Q: The target is an ankyrin repeat domain-containing protein from Gammaproteobacteria.

Target sequence: MKKDKVKVTEEVLSDEKIKRFLDYRPYDQSSVDHHILLTAYRGLNESDFEKFIGFFQAENLDISAANKNGKTLLELAQQHNASEAYVNILQQAGS

Starting nanobody, numbered sequentially along the chain: EVQLVESGGGLVQAGGSLRLSCVASGITLEGTVSAWYRQPPGNERDWVATIADDILSYADSVKGRFTVSRDNAKNTLYLQMNSLEPEDTATYYCWDNEEDIWGQGTLVTVSS

The two are predicted to dock like this:
């Protein structure tokens, strides 16, 4: 096993770096909460996403926010078997 | 018009290296969240790596072998792939959160 990765040695994101995903907002005003959710879903691994959802909800953001086609993130993630862990996280948070 | 165009894929022997590029037009990558995904033959897209400012994150299967980077002056996302294995065979896609857009993909085939 290679002991060193290129430049970045940190393998687990700090809470502060996970919270920065709350700040990646769209230029337009539609579906702000959905955009934030989608960015984290596609950009974070499963464990970091779980922490993110905790921060997301603490900010009173809407986990059921839909995109412009009326689809929630849960609905989009359920289309993919590879997203099972993310789906479980979203289902637990939405209940 | 917003577009991501991947390039750099090809056939390579196990243990080899490739560098993929993803050139963006119509959006500026600086300040956004970008990611690489891959779709192995007959499978769904799997996350590979993310770059968001100084945040770099990698799937366990590629840690230590792949490096994501971004050249803001060229508005280009890169994936340096070293120590390639047959399991890395896939179509590689770049994604950016600004418009929730994907490129068309570039095929990487790793022969044993």
């Amino acid at each position: 096993m290679k002991k060193d990765k290129v430049k970045v040695t940190e393998e687990v994101l700090s809470d502060e770096k996970i919270k920065r995903f709350l700040d990646y907002r769209p230029y337009d005003q539609s579906s702000v909460d959905h955009h934030i959710l989608l960015t984290a879903y596609r950009g974070l691994n499963e464990s970091d996403f779980e922490k993110f959802i905790g921060f997301f909800q603490a900010e009173n953001l809407d986990i059921s926010a839909a995109n412009k086609n009326g689809k929630t993130l849960l609905e989009l993630a359920q289309q993919h078997n590879a997203s099972e862990a993310y789906v479980n996280i979203l289902q637990q948070a939405g209940s | 018009e917003v577009q991501l165009v991947e390039s750099g894929g090809g056939l390579v022997q196990a243990g080899g290296s490739l560098r993929l590029s993803c050139v963006a037009s119509g959006i500026t990558l600086e300040g956004t969240v970008s990611a690489w995904y891959r779709q192995p033959p007959g499978n769904e897209r799997d996350w590979v790596a993310t770059i968001a400012d100084d945040i770099l994150s990698y799937a366990d299967s590629v840690k230590g072998r792949f490096t994501v980077s971004r050249d803001n002056a060229k508005n280009t996302l890169y994936l340096q792939m070293n120590s390639l294995e047959p399991e890395d065979t896939a179509t590689y896609y770049c994604w950016d959160n600004e418009e929730d857009i994907w490129g068309q993909g570039t095929l990487v085939t790793v022969s044993s």

A: All structures and outcomes here are computed rather than measured, with each effect coming from a comparison of predicted interfaces.

Q: The first round makes D54K in the nanobody's CDR2. What happens?

A: It is predicted to weaken binding sharply. Asp54 forms a salt bridge with the target's Arg20, and with lysine no reliable complex emerges. The likely cause is that an attraction gives way to positive charges facing each other. The starting sequence remains the working design.

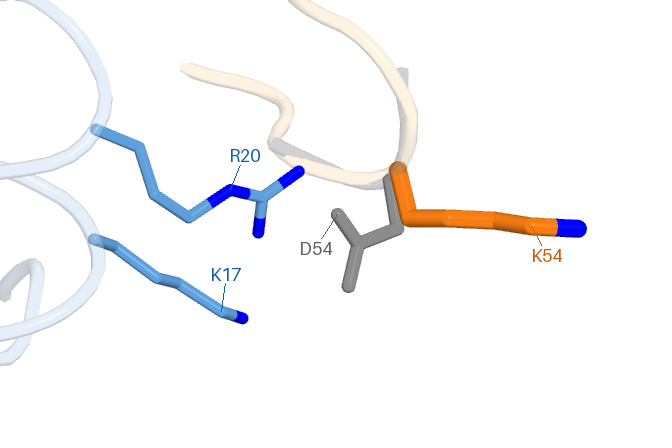
D54K overlaid on the earlier pose near Lys17 and Arg20, with the old side chain gray, the new one orange and target residues blue. Dashes in these pictures mark polar contacts in a single prediction; the text goes by what most predictions agree on, which may be fewer bonds.

Q: What about D53H, next door?

A: This variant is expected to be a much weaker binder. Asp53 pairs with the target's Arg20 and hydrogen bonds to its Tyr24. Histidine, bulkier and mostly neutral, probably cannot take over that arrangement, and the nanobody's placement becomes uncertain.

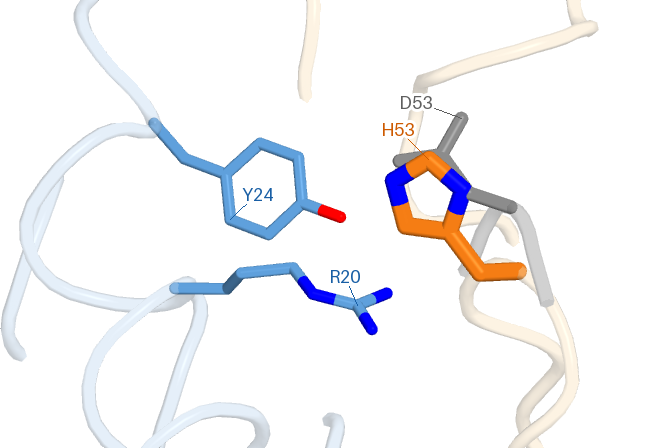
D53H beside the target's Arg20 and Tyr24.

Q: And D53Q?

A: Binding is again predicted to weaken greatly. No dependable pose remains to inspect. Glutamine can hydrogen bond, but it is longer than aspartate and uncharged, so polarity alone seems insufficient beside the target's Arg20 and Tyr24.

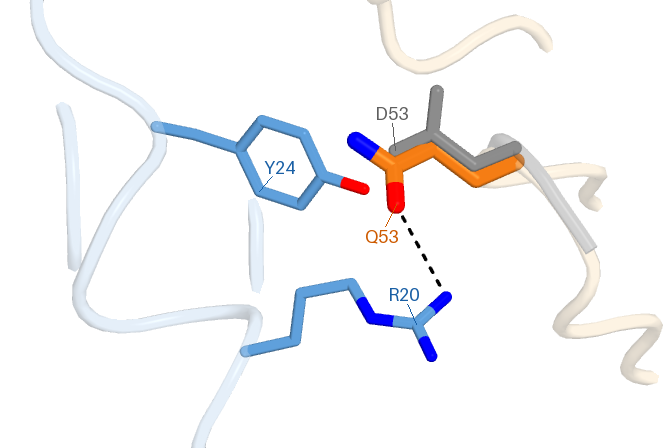
D53Q with target residues Arg20 and Tyr24.

Q: How does I55S, also in CDR2, fare?

A: A far weaker binder is expected. Ile55 nestles against the target's Leu13, Lys17, Arg20 and Phe21, where nonpolar side chains and the carbon stems of charged ones offer a greasy surface. Small, polar serine presumably leaves that patch uncovered, and the variant has no convincing docked position.

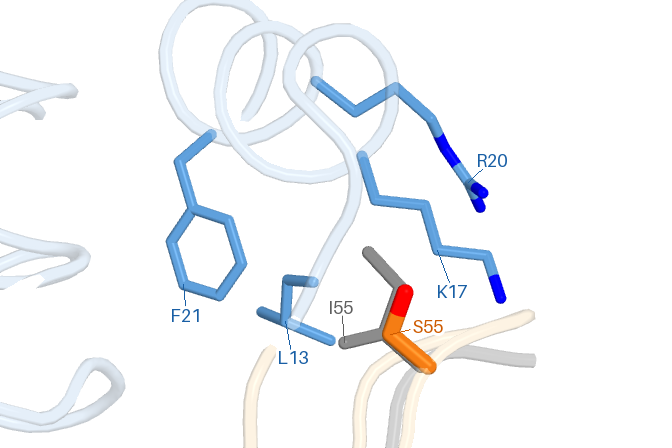
I55S overlaid on the earlier pose among the target's Leu13, Lys17, Arg20 and Phe21.

Q: What does T50I do in the same loop?

A: It is predicted to weaken binding severely. Thr50 lies against the target's Gly43 and hydrogen bonds to its backbone. Isoleucine has no hydroxyl and takes more room, and either difference could explain why the complex no longer forms with confidence. Thr50 stays.

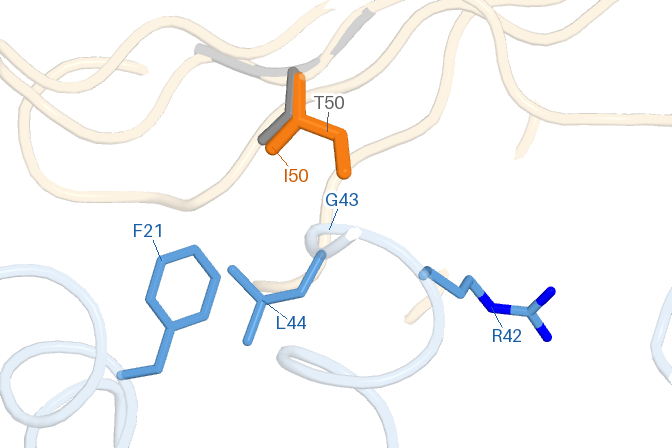
T50I overlaid on the earlier pose near the target's Phe21, Arg42, Gly43 and Leu44.

Q: Back at position 54, what about D54I?

A: The result is expected to be a much weaker binder. Isoleucine cannot keep the salt bridge to the target's Arg20, and no trustworthy pose is found. Since a neutral residue also does this, losing the acid may be enough, without any added repulsion.

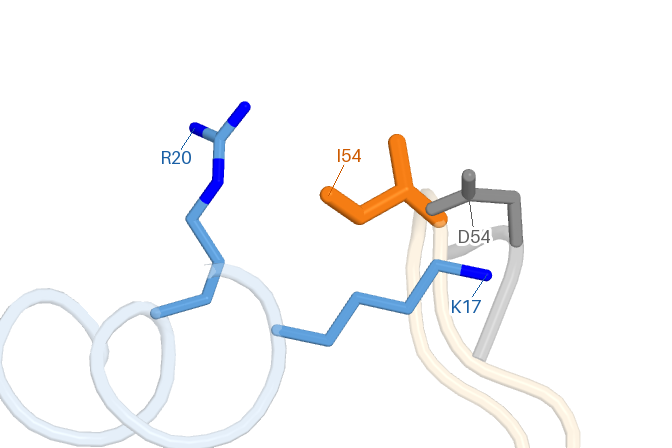
D54I near the target's Lys17 and Arg20.

Q: Moving to CDR3, what is the effect of N97S?

A: This change is predicted to strengthen binding. Asn97 hydrogen bonds to the target's His35 and Thr39 and rests against the latter. Serine gives up those bonds but still touches Thr39. Meanwhile the nanobody's Trp95 gains contact with that threonine, and its Lys63 with the target's Glu10. A smaller residue may let the loop settle closer, outweighing the lost bonds. Ser97 joins the working design.

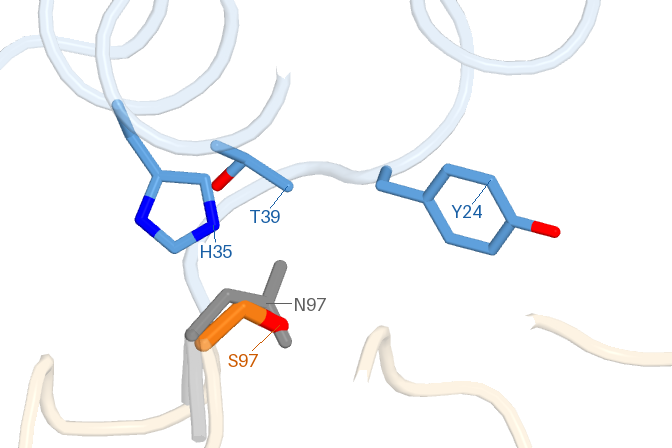
N97S with the target's Tyr24, His35 and Thr39.

Q: And adding E98Y beside it?

A: The variant is expected to be a stronger binder. Glu98 leans on the target's Tyr27, and tyrosine keeps the same partner. The contacts alone therefore don't explain the gain, though an aromatic ring plausibly suits another ring better than a flexible acid does. The working design now carries Ser97 and Tyr98.

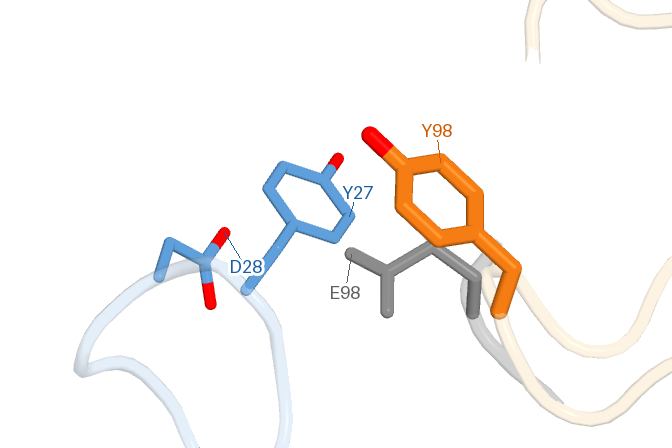
E98Y near the target's Tyr27 and Asp28.

Q: What comes of W95E, earlier in CDR3?

A: A large weakening of binding is predicted. Trp95 covers the target's Thr39 and Arg42, and with glutamate the docking becomes unreliable. An acid could in principle pair with arginine, but this spot appears to need tryptophan's broad, flat surface more.

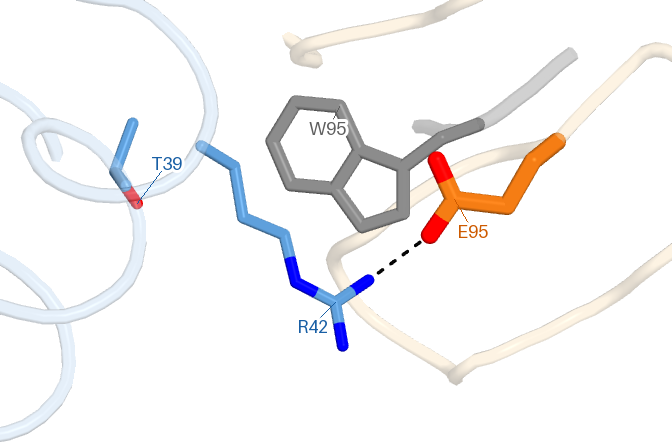
W95E beside the target's Thr39 and Arg42.

Q: How about D100S, further along that loop?

A: It is expected to make a far weaker binder. Asp100 touches the target's Leu38 and forms a salt bridge with its Arg42. Serine cannot supply the charge, which probably accounts for the lack of a well-defined complex. Asp100 is kept.

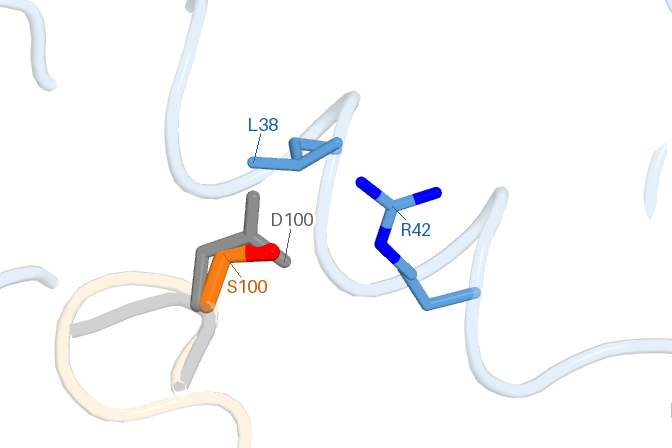
D100S overlaid on the earlier pose by the target's Leu38 and Arg42.

Q: What does D54K do now that CDR3 carries Ser97 and Tyr98?

A: It is still predicted to weaken binding drastically. The salt bridge from Asp54 to the target's Arg20 is forfeited, and again no credible pose appears. The CDR3 gains apparently cannot offset a charge reversal in CDR2.

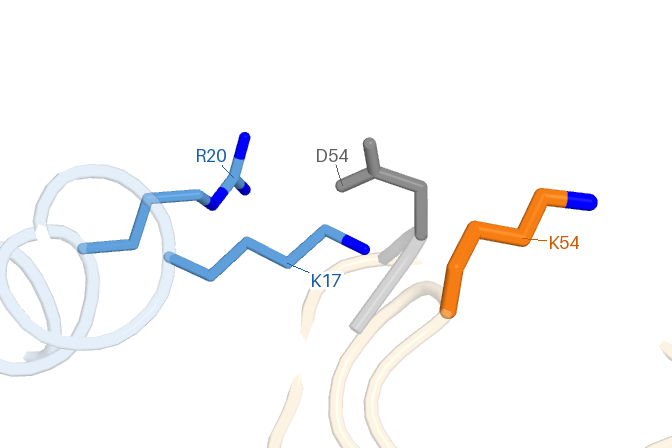
D54K next to the target's Lys17 and Arg20.

Q: And I55T?

A: This one is expected to be a weaker binder. Threonine still touches the target's Leu13 and Lys17, adding a hydrogen bond to the lysine, but loses isoleucine's contacts with Arg20 and Phe21. The nanobody's Ala52 trades the target's Tyr24 for Phe21, and Asp54 loses its salt bridge. Together with the serine result, this suggests that nonpolar bulk both covers the patch and positions the loop. Ile55 stays.

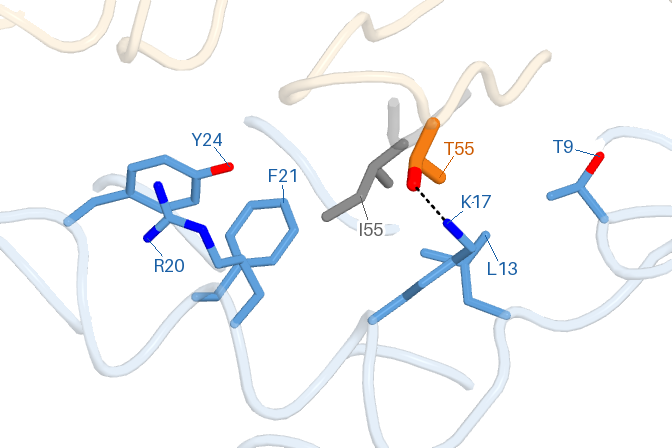
I55T among the target's Thr9, Leu13, Lys17, Arg20, Phe21 and Tyr24.

Q: What is the outcome of D54P?

A: Binding is predicted to weaken greatly. The model cannot place this variant with confidence. Proline may distort the loop, but what it shares with lysine and isoleucine is the missing negative charge opposite the target's Arg20, the simplest explanation for all of them.

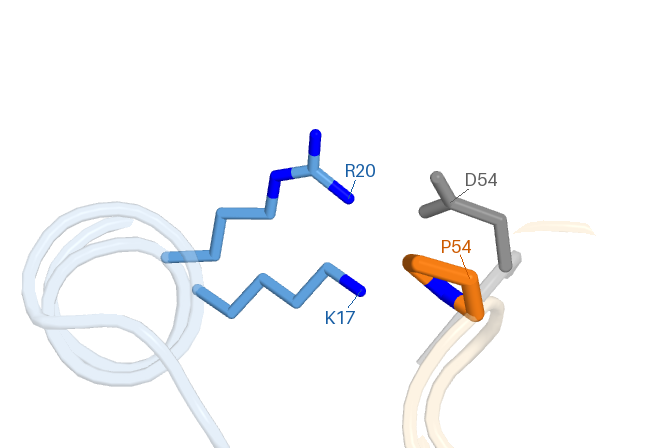
D54P close to the target's Lys17 and Arg20.

Q: Returning to CDR3, what about Y98A?

A: It is predicted to weaken binding. Tyr98 rests on the target's Tyr27, whereas alanine makes no lasting contact with the target. Its methyl group is presumably too short to reach, which suggests the ring itself contributes.

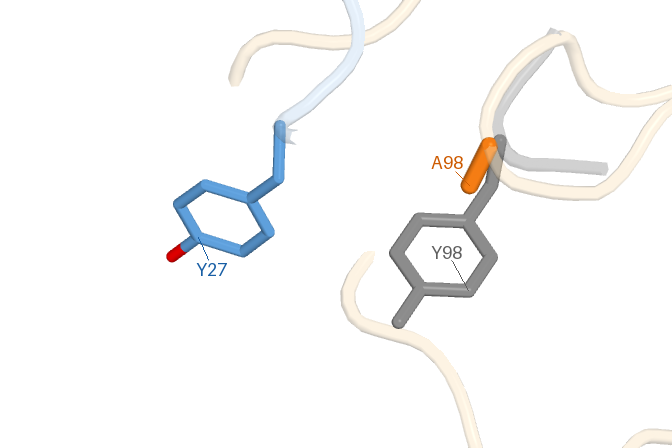
Y98A opposite the target's Tyr27.

Q: And Y98T?

A: A weaker binder is expected here too. Threonine only grazes the target's Tyr27 and His35. It has a hydroxyl, as tyrosine does, but seemingly lacks the reach and flat face to lie against Tyr27. The working design keeps Tyr98.

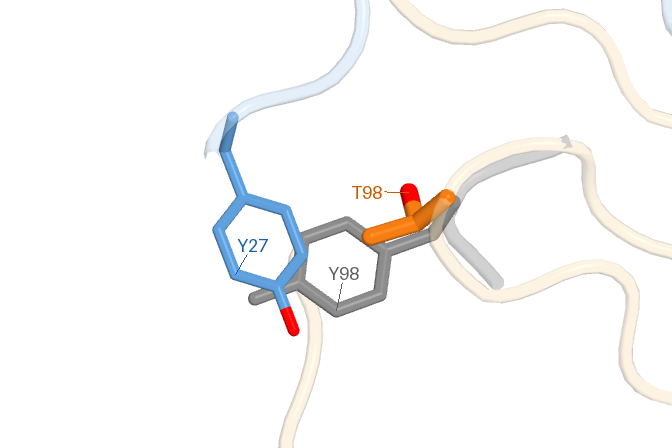
Y98T facing the target's Tyr27.

Q: What does S57R do in CDR2?

A: This change is predicted to weaken binding substantially. Ser57 touches the target's Leu13. Arginine keeps that contact and adds a hydrogen bond to the backbone of the target's Glu11 and a salt bridge to its Asp48, while the nanobody's Ile55 loses touch with the target's Phe21. The long side chain may pull CDR2 off its hydrophobic seat, though the contacts don't fully explain so large a drop. Ser57 stays.

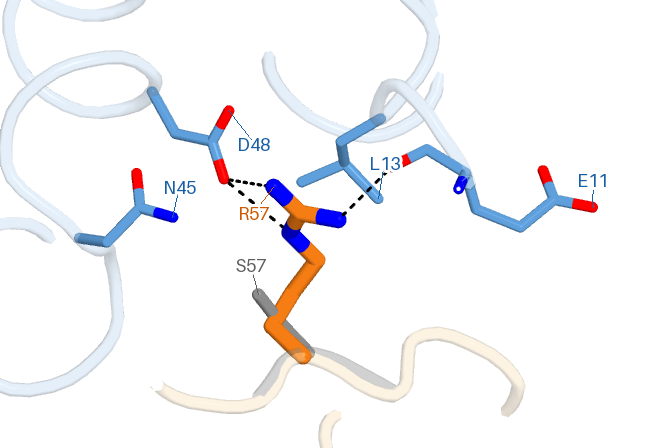
S57R with the target's Glu11, Leu13, Asn45 and Asp48.

Q: Which design comes out best overall?

A: The one carrying N97S and E98Y. It is expected to be a much stronger binder than the starting nanobody, and its interface is modelled with confidence.

Final sequence: EVQLVESGGGLVQAGGSLRLSCVASGITLEGTVSAWYRQPPGNERDWVATIADDILSYADSVKGRFTVSRDNAKNTLYLQMNSLEPEDTATYYCWDSYEDIWGQGTLVTVSS

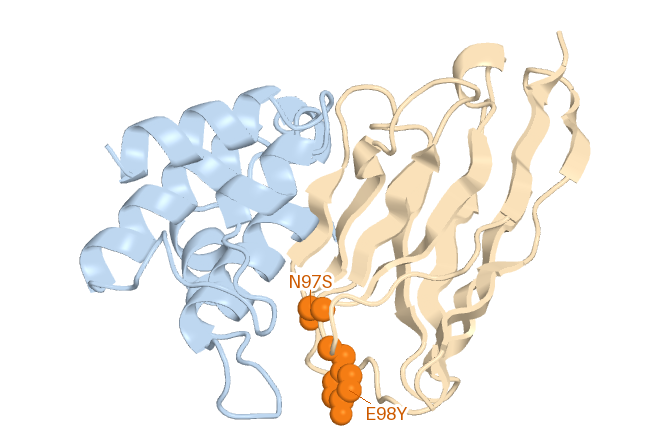
The final complex, with the target pale blue, the nanobody pale orange and the changed side chains, Ser97 and Tyr98, as orange spheres.

Q: What does this target want from a binder?

A: The predictions favor acids facing its arginines: the nanobody's Asp54 at Arg20 and Asp100 at Arg42. They also favor Asp53, although in the final model it keeps only its hydrogen bond to the target's Tyr24. Nonpolar and aromatic surface matters too, with Ile55 on the target's Leu13 and Phe21 patch, Trp95 over its Thr39 and Arg42, and Tyr98 against its Tyr27. Small hydroxyl-bearing residues are preferred at nanobody positions 50, 57 and 97, with Thr50 bonding to the backbone of the target's Gly43.

The nanobody's Val33 and framework residues Tyr37, Glu44, Trp47, Lys63 and Trp102 also touch the target, but their preferences are untested.

The predictions argue against neutralizing or reversing those acids, shrinking the side chains at 55, 95 or 98, and enlarging those at 50 or 57. They also caution against judging a change by its polar bonds alone: Thr55 and Arg57 add some yet are predicted to weaken binding, while Ser97 gives some up and is predicted to strengthen it.